Side-chain swaps in a minibinder against an HNH endonuclease

The target is a bacterial HNH endonuclease: MKLTKEQRNTLHQKYNGKCAYCGCDLPKKWHADHIEPIVRNWMDGTCEKPENENFENLNPACPSCNIQKNSYSLEQFRENIKEFVGSLNKYSTQYKFAKKYGLIEETEIEVKFYFEKL

The starting minibinder: MSAKERAKRDFKRLARNLMERHDNGEVSSLDVVRGLARFFFPAGGKLGPLGKHLSERRYFRVTRQLNEIFEAFDPDDDSEASELLYDFYDEQLQ

Structure prediction before any mutation:
Amino acid sequence: MKLTKEQRNTLHQKYNGKCAYCGCDLPKKWHADHIEPIVRNWMDGTCEKPENENFENLNPACPSCNIQKNSYSLEQFRENIKEFVGSLNKYSTQYKFAKKYGLIEETEIEVKFYFEKL
Amino acid sequence: MSAKERAKRDFKRLARNLMERHDNGEVSSLDVVRGLARFFFPAGGKLGPLGKHLSERRYFRVTRQLNEIFEAFDPDDDSEASELLYDFYDEQLQ
């Protein structure tokens, strides 16, 4: 949805100018993210959950969190972050070597977003 | 047809559709990248259907390009992100 300037300013301040997910200061070109996805059919431009197109379903996000969350639900995004370690072990030589030589240790901590810690 | 060949066909078909709609002003550069990024970025501990077939170096290049478009996108001025998007598109569909 297109936001008015006033709505965009309100959304920017929802978490005091911070990204809802990582807590970084929002850059000038921050994104409005659908918390629950609208589930687009990209070929025809329709969506499966148009009811999620509303202001209350928006969070302010930095570009890096927004691209990684994309159109996933919040819980799917959490699960994807948790599983990034599996992807690194499978696909990243640099990660595997860093771990092999003790520069990185894996943890089992639960992923918590910035807005959940407030 | 292999899973890789099917994924490439699906990607190219979607990319052409989205770029045409972008050229007509129907979608933003951000909309295009959102639709295409799912072919590369991970979900469920696995890379997207094209990302998993890329070399490590090629994967980092593609994801860096997509991130750069996301970071350049301005809802009030799509020109910078659009230029980066067309560079990406030309490279992928050569």

All structures and effects on binding described here are computed predictions, not measurements.

Problem. Does the binder's E71→W mutant lose affinity for the target?

Solution. No, predicted affinity is about the same. In helix 3, glutamate rests against target P63. Tryptophan keeps that contact, reaches target P27 and hydrogen-bonds to target S64, but binder G45 loses its hydrogen bond to target S87, perhaps offsetting the gains. The starting design remains the parent, meaning the best design so far, on which each mutant is built.

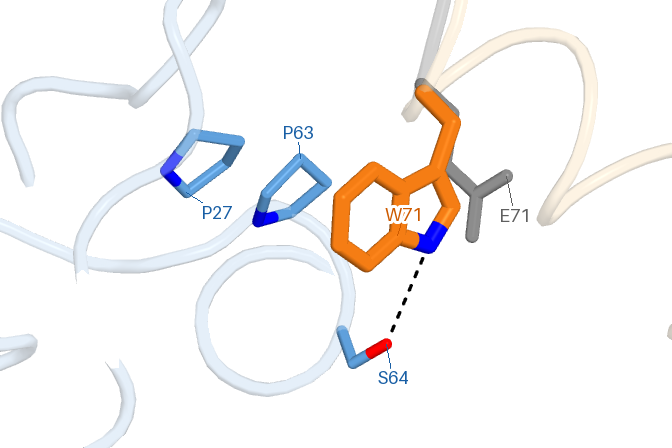
E71→W beside target P27, P63 and S64, with the old side chain gray, the new one orange and target residues blue. These views use one predicted model apiece and draw its polar contacts as dashes; the text follows the consensus of the predictions, so the two can differ.

Problem. Would ordering N17→R give me a better binder than I have now?

Solution. Yes, a better binder is predicted. Asparagine in helix 1 simply lies against target M43. The longer arginine also hydrogen-bonds to that residue's backbone, and binder L18 settles onto target W42, so helix 1 probably sits more securely on this target loop. The swap is kept.

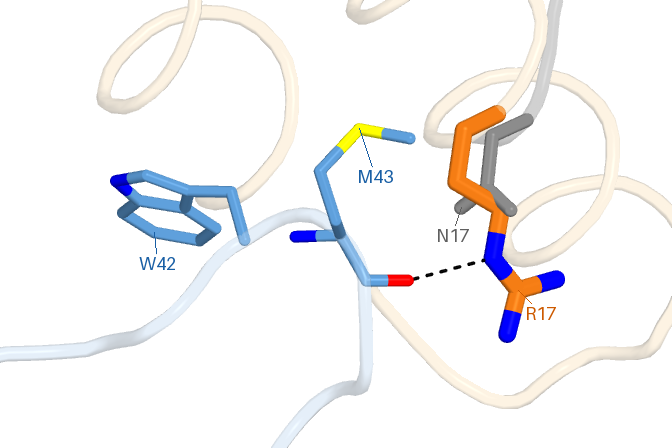
N17→R beside target W42 and M43.

Problem. Is this binder improved by R38→H?

Solution. It appears so; modelled binding improves. Arginine in helix 2 leans on target Y72, whereas histidine fits against target N70 and Y72 and hydrogen-bonds to both and to S71 between them. Binder R34 also gains a bond to the target N70 backbone. A compact polar ring seems to suit this stretch, and H38 joins the parent.

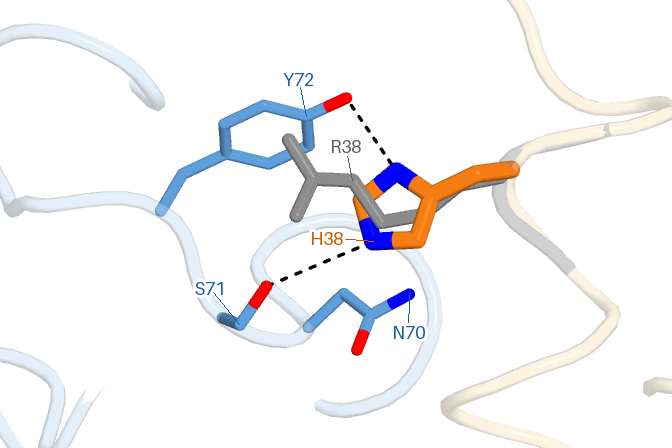
R38→H with target N70, S71 and Y72.

Problem. Does the E56→T mutant bind less or more avidly than the parent?

Solution. Far less avidly, by prediction. Glutamate in helix 3 hydrogen-bonds to target S92, while threonine, probably too short, finds no lasting partner. Binder P42 and L47 also lose touch with target F84 and Y91, respectively. E56 stays.

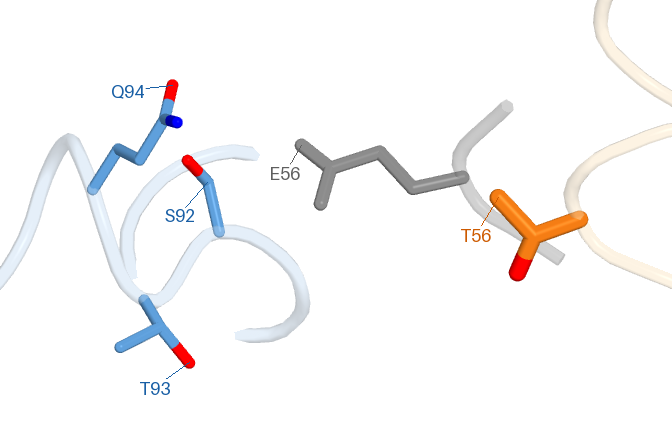
E56→T near target S92, T93 and Q94.

Problem. Does G45→Y cost us anything in binding to the target?

Solution. Yes, much predicted binding is lost. This binder loop glycine grazes target E83, S87, K90 and Y91, yet tyrosine makes no stable contact. There may be no room for a ring where the chains pass so closely. The swap is dropped.

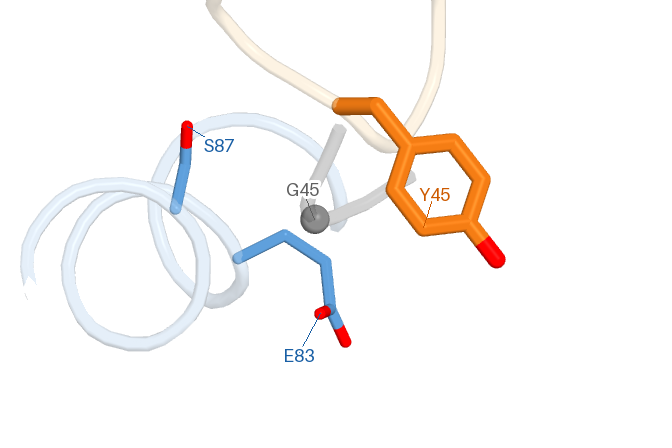
G45→Y near target E83 and S87.

Problem. Would L18→K leave the binder holding the target any differently from the parent?

Solution. Yes, it is expected to bind far more weakly. Leucine in helix 1 lies against target W42, but lysine only brushes target G45. Binder R21 and D31 lose contacts with that tryptophan, and D31 loses its salt bridge to target R40. A nonpolar side chain here seems to support the whole patch, so L18 remains.

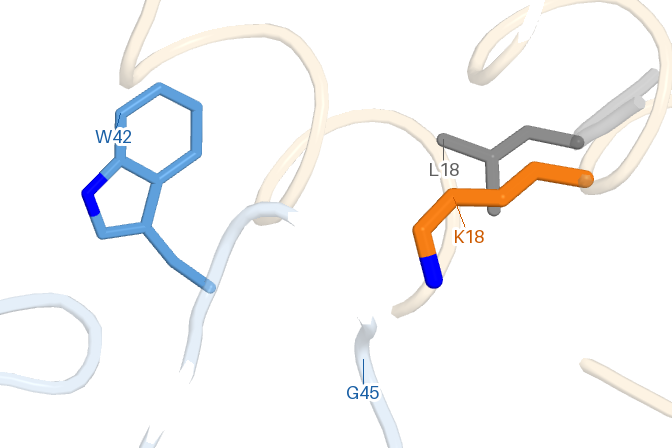
L18→K beside target W42 and G45.

Problem. Does the G35→M mutant lose affinity for the target?

Solution. Yes, computed affinity falls sharply. Glycine in helix 2 scarcely meets target W42. Methionine presses against it, but binder R34 loses its own contact with that ring and binder L14 leaves target M43. The added bulk probably displaces useful neighbours. The parent keeps glycine.

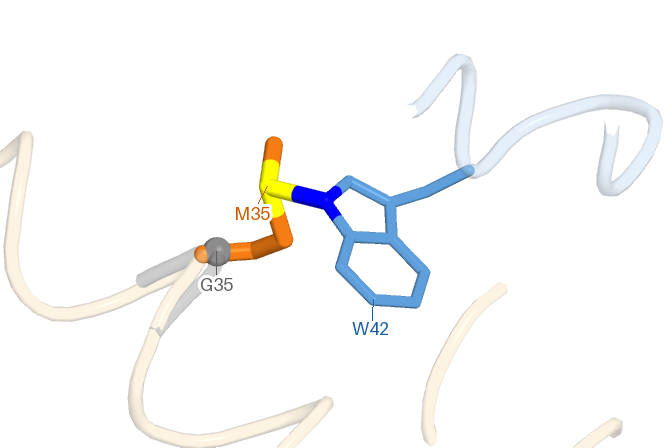
G35→M beside target W42.

Problem. Would ordering F41→H give me a better binder than I have now?

Solution. No, a worse binder is predicted. This loop phenylalanine touches target I67 and Q68, while histidine retains only I67. The smaller, more polar ring likely covers this target helix less well and is not kept.

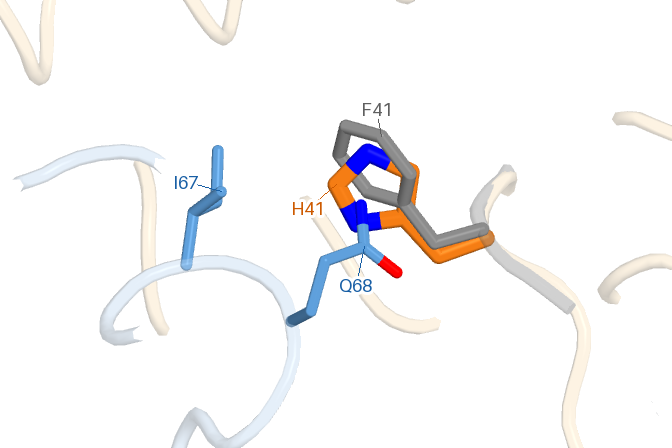
F41→H with target I67 and Q68.

Problem. Is this binder improved by G44→S?

Solution. It appears not; predicted binding worsens. Both residues hydrogen-bond to target N80 through the binder loop's backbone, so the contacts do not explain the loss. The loop may need a shape that glycine adopts more easily. G44 stays.

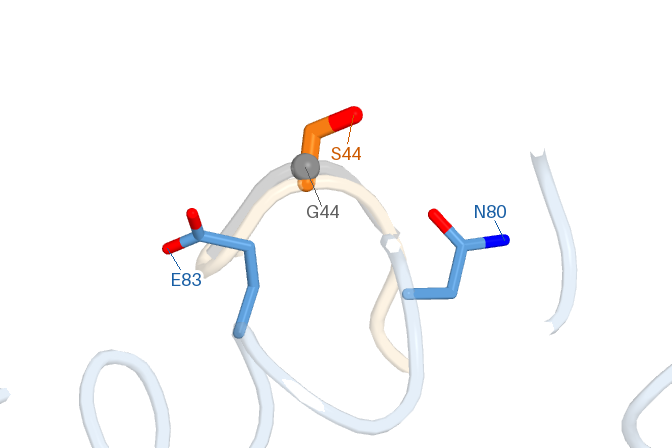
G44→S near target N80 and E83.

Problem. Can you tell me whether the K46→E mutant binds less or more avidly than the parent?

Solution. More avidly, in the prediction. The loop lysine only skims target Y91. Glutamate hydrogen-bonds to it and forms a salt bridge with target K90, while binder G45 gains a backbone-to-backbone bond with target S87. Negative charge plausibly suits a position facing a target lysine. The swap is carried forward.

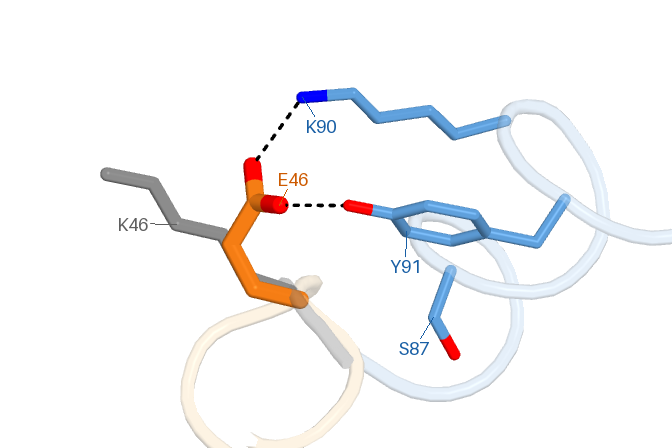
K46→E with target S87, K90 and Y91.

Problem. Does A43→L cost us anything in binding to the target?

Solution. No cost; modelled binding holds about level. The loop alanine lightly touches target Y72 and N80, and leucine makes fuller contact with Y72. The extra bulk appears tolerated but unrewarded, so the parent is unchanged.

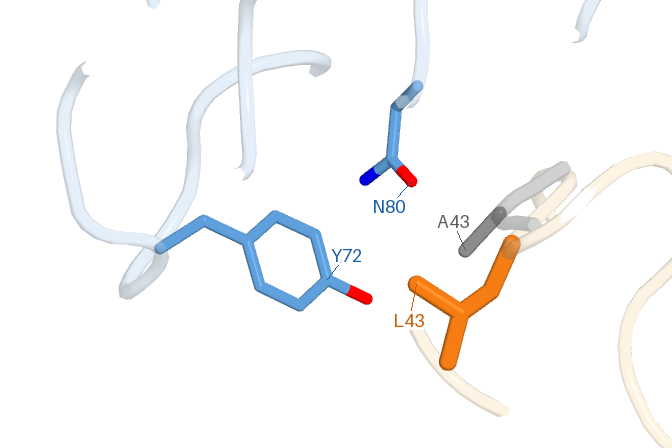
A43→L beside target Y72 and N80.

Problem. Would A43→D make the binder hold the target any differently from the parent?

Solution. Yes, more weakly, as computed. Aspartate also rests on target Y72, but binder N67 loses contact with target I67. Since leucine is tolerated, charge is a likelier cause than size. Alanine remains.

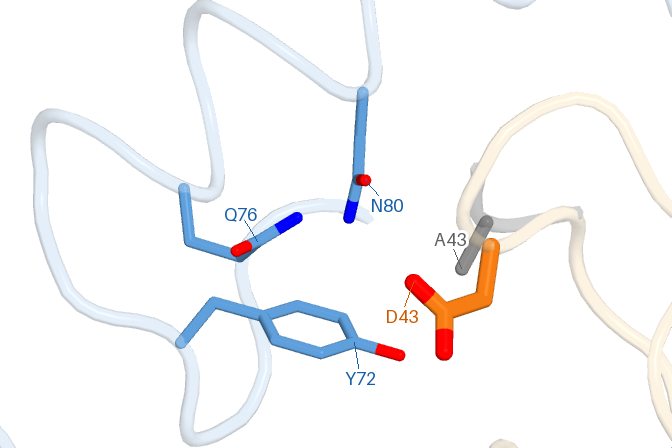
A43→D near target Y72, Q76 and N80.

Problem. Does the E56→K mutant lose affinity for the target?

Solution. Yes, predicted affinity drops greatly. In this parent, glutamate hydrogen-bonds to the backbone of target T93. Lysine holds nothing steadily, and binder G45, E46 and K52 each lose a contact in the target's S87 to Y91 stretch. Taken with the threonine mutant, this suggests the position needs both reach and a hydrogen-bond acceptor. E56 is retained.

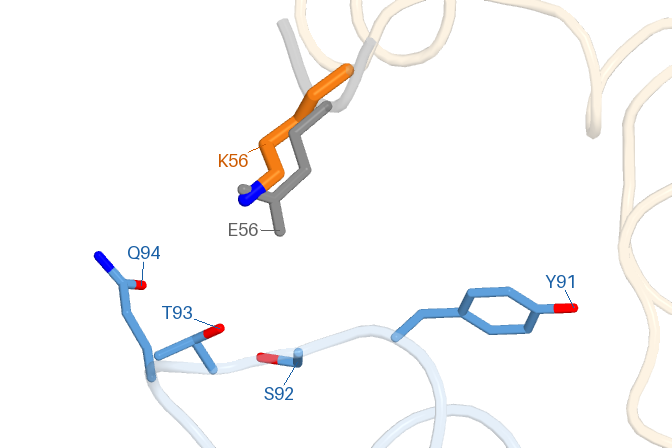
E56→K near target Y91, S92, T93 and Q94.

Problem. Would ordering R17→K, R34→L and E46→P together give me a better binder than I have now?

Solution. No, a far worse one is predicted. K17 loses arginine's bond to the target M43 backbone. In helix 2, L34 still touches target W42 and N70 but gives up arginine's bonds to target N66 and the N70 backbone. P46 trades glutamate's links to target K90 and Y91 for contact with S87. Binder R21 gains bonds to the backbone of target M43 and D44, apparently too little compensation. No single swap can be blamed, and the set is dropped.

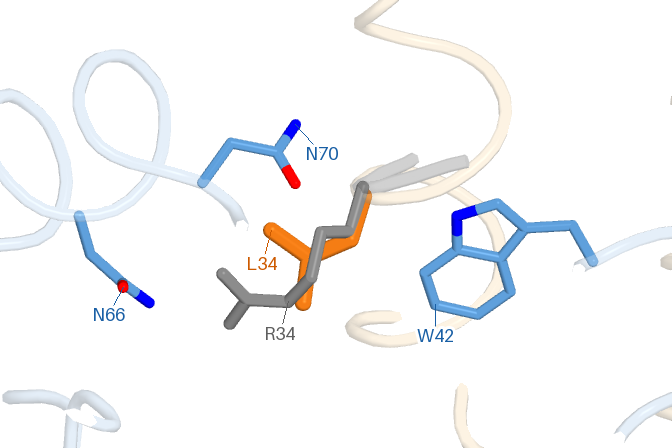
R34→L with target W42, N66 and N70.

Problem. Is this binder improved by G44→K?

Solution. It appears not; computed binding worsens greatly. The backbone bond to target N80 survives, but neighbouring binder G45 loses its bond to target S87. As with serine, adding a side chain may disturb the loop's shape. Glycine stays.

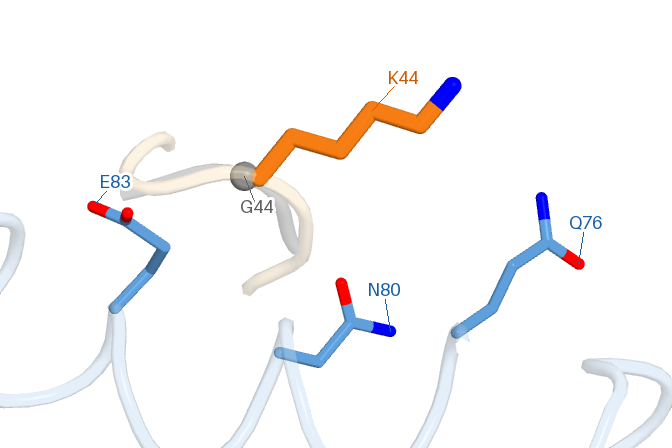
G44→K near target Q76, N80 and E83.

Problem. Does the L66→R mutant bind less or more avidly than the parent?

Solution. Far less avidly, by prediction. Leucine in helix 3 hardly reaches target I67. Arginine lies against it, but binder F41 loses its place there and binder R34 loses its hydrogen bonds to target N70. A long, charged side chain probably crowds this nonpolar spot. L66 remains.

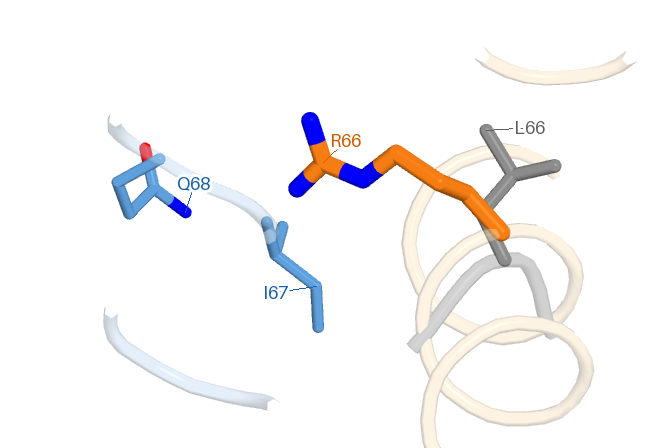
L66→R beside target I67 and Q68.

Problem. Does D31→A cost us anything in binding to the target?

Solution. Yes, predicted binding weakens. Aspartate in helix 2 forms a salt bridge with target R40 and sits against target W42. Alanine cannot pair with the charge and merely grazes the ring, which likely explains the loss. The parent keeps D31.

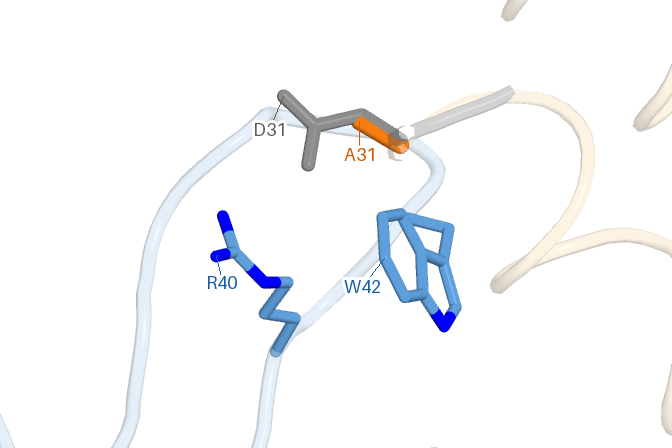
D31→A with target R40 and W42.

Problem. Would N67→L leave the binder holding the target any differently from the parent?

Solution. Yes, it is expected to bind more strongly. The binder's helix 3 asparagine touches target I67, whereas leucine settles against target P63 and S64. A nonpolar side chain probably matches the proline ring better. This mutant becomes the parent.

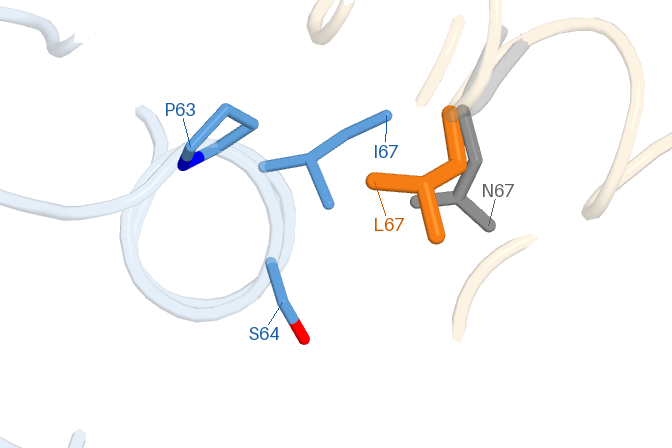
N67→L with target P63, S64 and I67.

Problem. Does the mutant combining R34→L, F41→L and F70→A lose affinity for the target?

Solution. No, it gains predicted affinity. L34 gives up arginine's hydrogen bonds to target A32 and N66, keeps target W42 and N70, and adds target I67. L41 touches target I67 and Q68 as phenylalanine does. In helix 3, A70 sheds the ring's contacts with target H31, P63, N66 and I67 but keeps its backbone bond to H31. Binder P42 gains contacts with target Q68, and binder E56 with target T93. Smaller side chains may let the surfaces close together, though no swap can be credited alone, and R34→L also occurs in a far worse mutant. All three are kept.

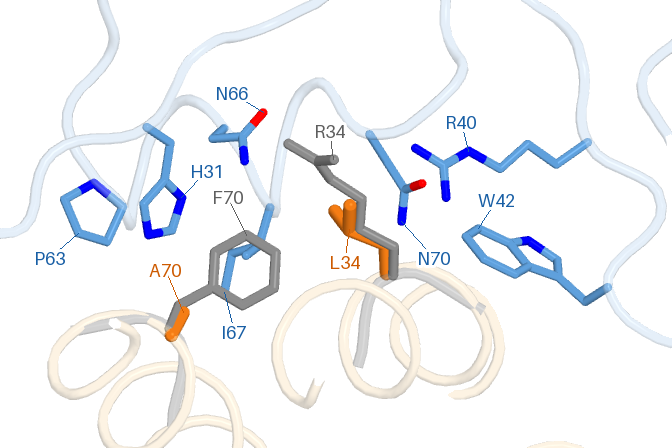
R34→L and F70→A with target H31, R40, W42, P63, N66, I67 and N70.

The best design carries N17→R, R34→L, R38→H, F41→L, K46→E, N67→L and F70→A, and is predicted to bind far better than the start.

Its sequence: MSAKERAKRDFKRLARRLMERHDNGEVSSLDVVLGLAHFFLPAGGELGPLGKHLSERRYFRVTRQLLEIAEAFDPDDDSEASELLYDFYDEQLQ

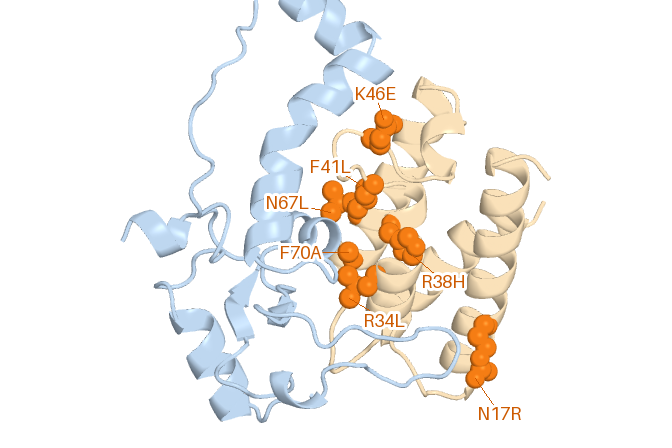
The final complex, with the target pale blue, the binder pale orange and side chains that differ from the start as orange spheres.

Around target W42 and M43, the predictions favor leucines at binder positions 14 and 18, arginines at 17 and 21 that reach the target backbone, and aspartate at 31 facing target R40. Along target P63 to N70, they favor leucine at binder position 67 and, as a set, L34, L41 and A70. Binder H38 helps when introduced, although it is not among the final design's contacts.

Along target N80 to T93, the predictions favor glycines at binder positions 44 and 45, whose backbones hydrogen-bond to the target, and glutamates at 46 and 56, facing target K90 and T93. They disfavor bulk at binder positions 35, 44 and 45, positive charge at 18, 56 and 66, threonine at 56, aspartate at 43 and histidine at 41. A new contact seems to be worth little when it dislodges those around it.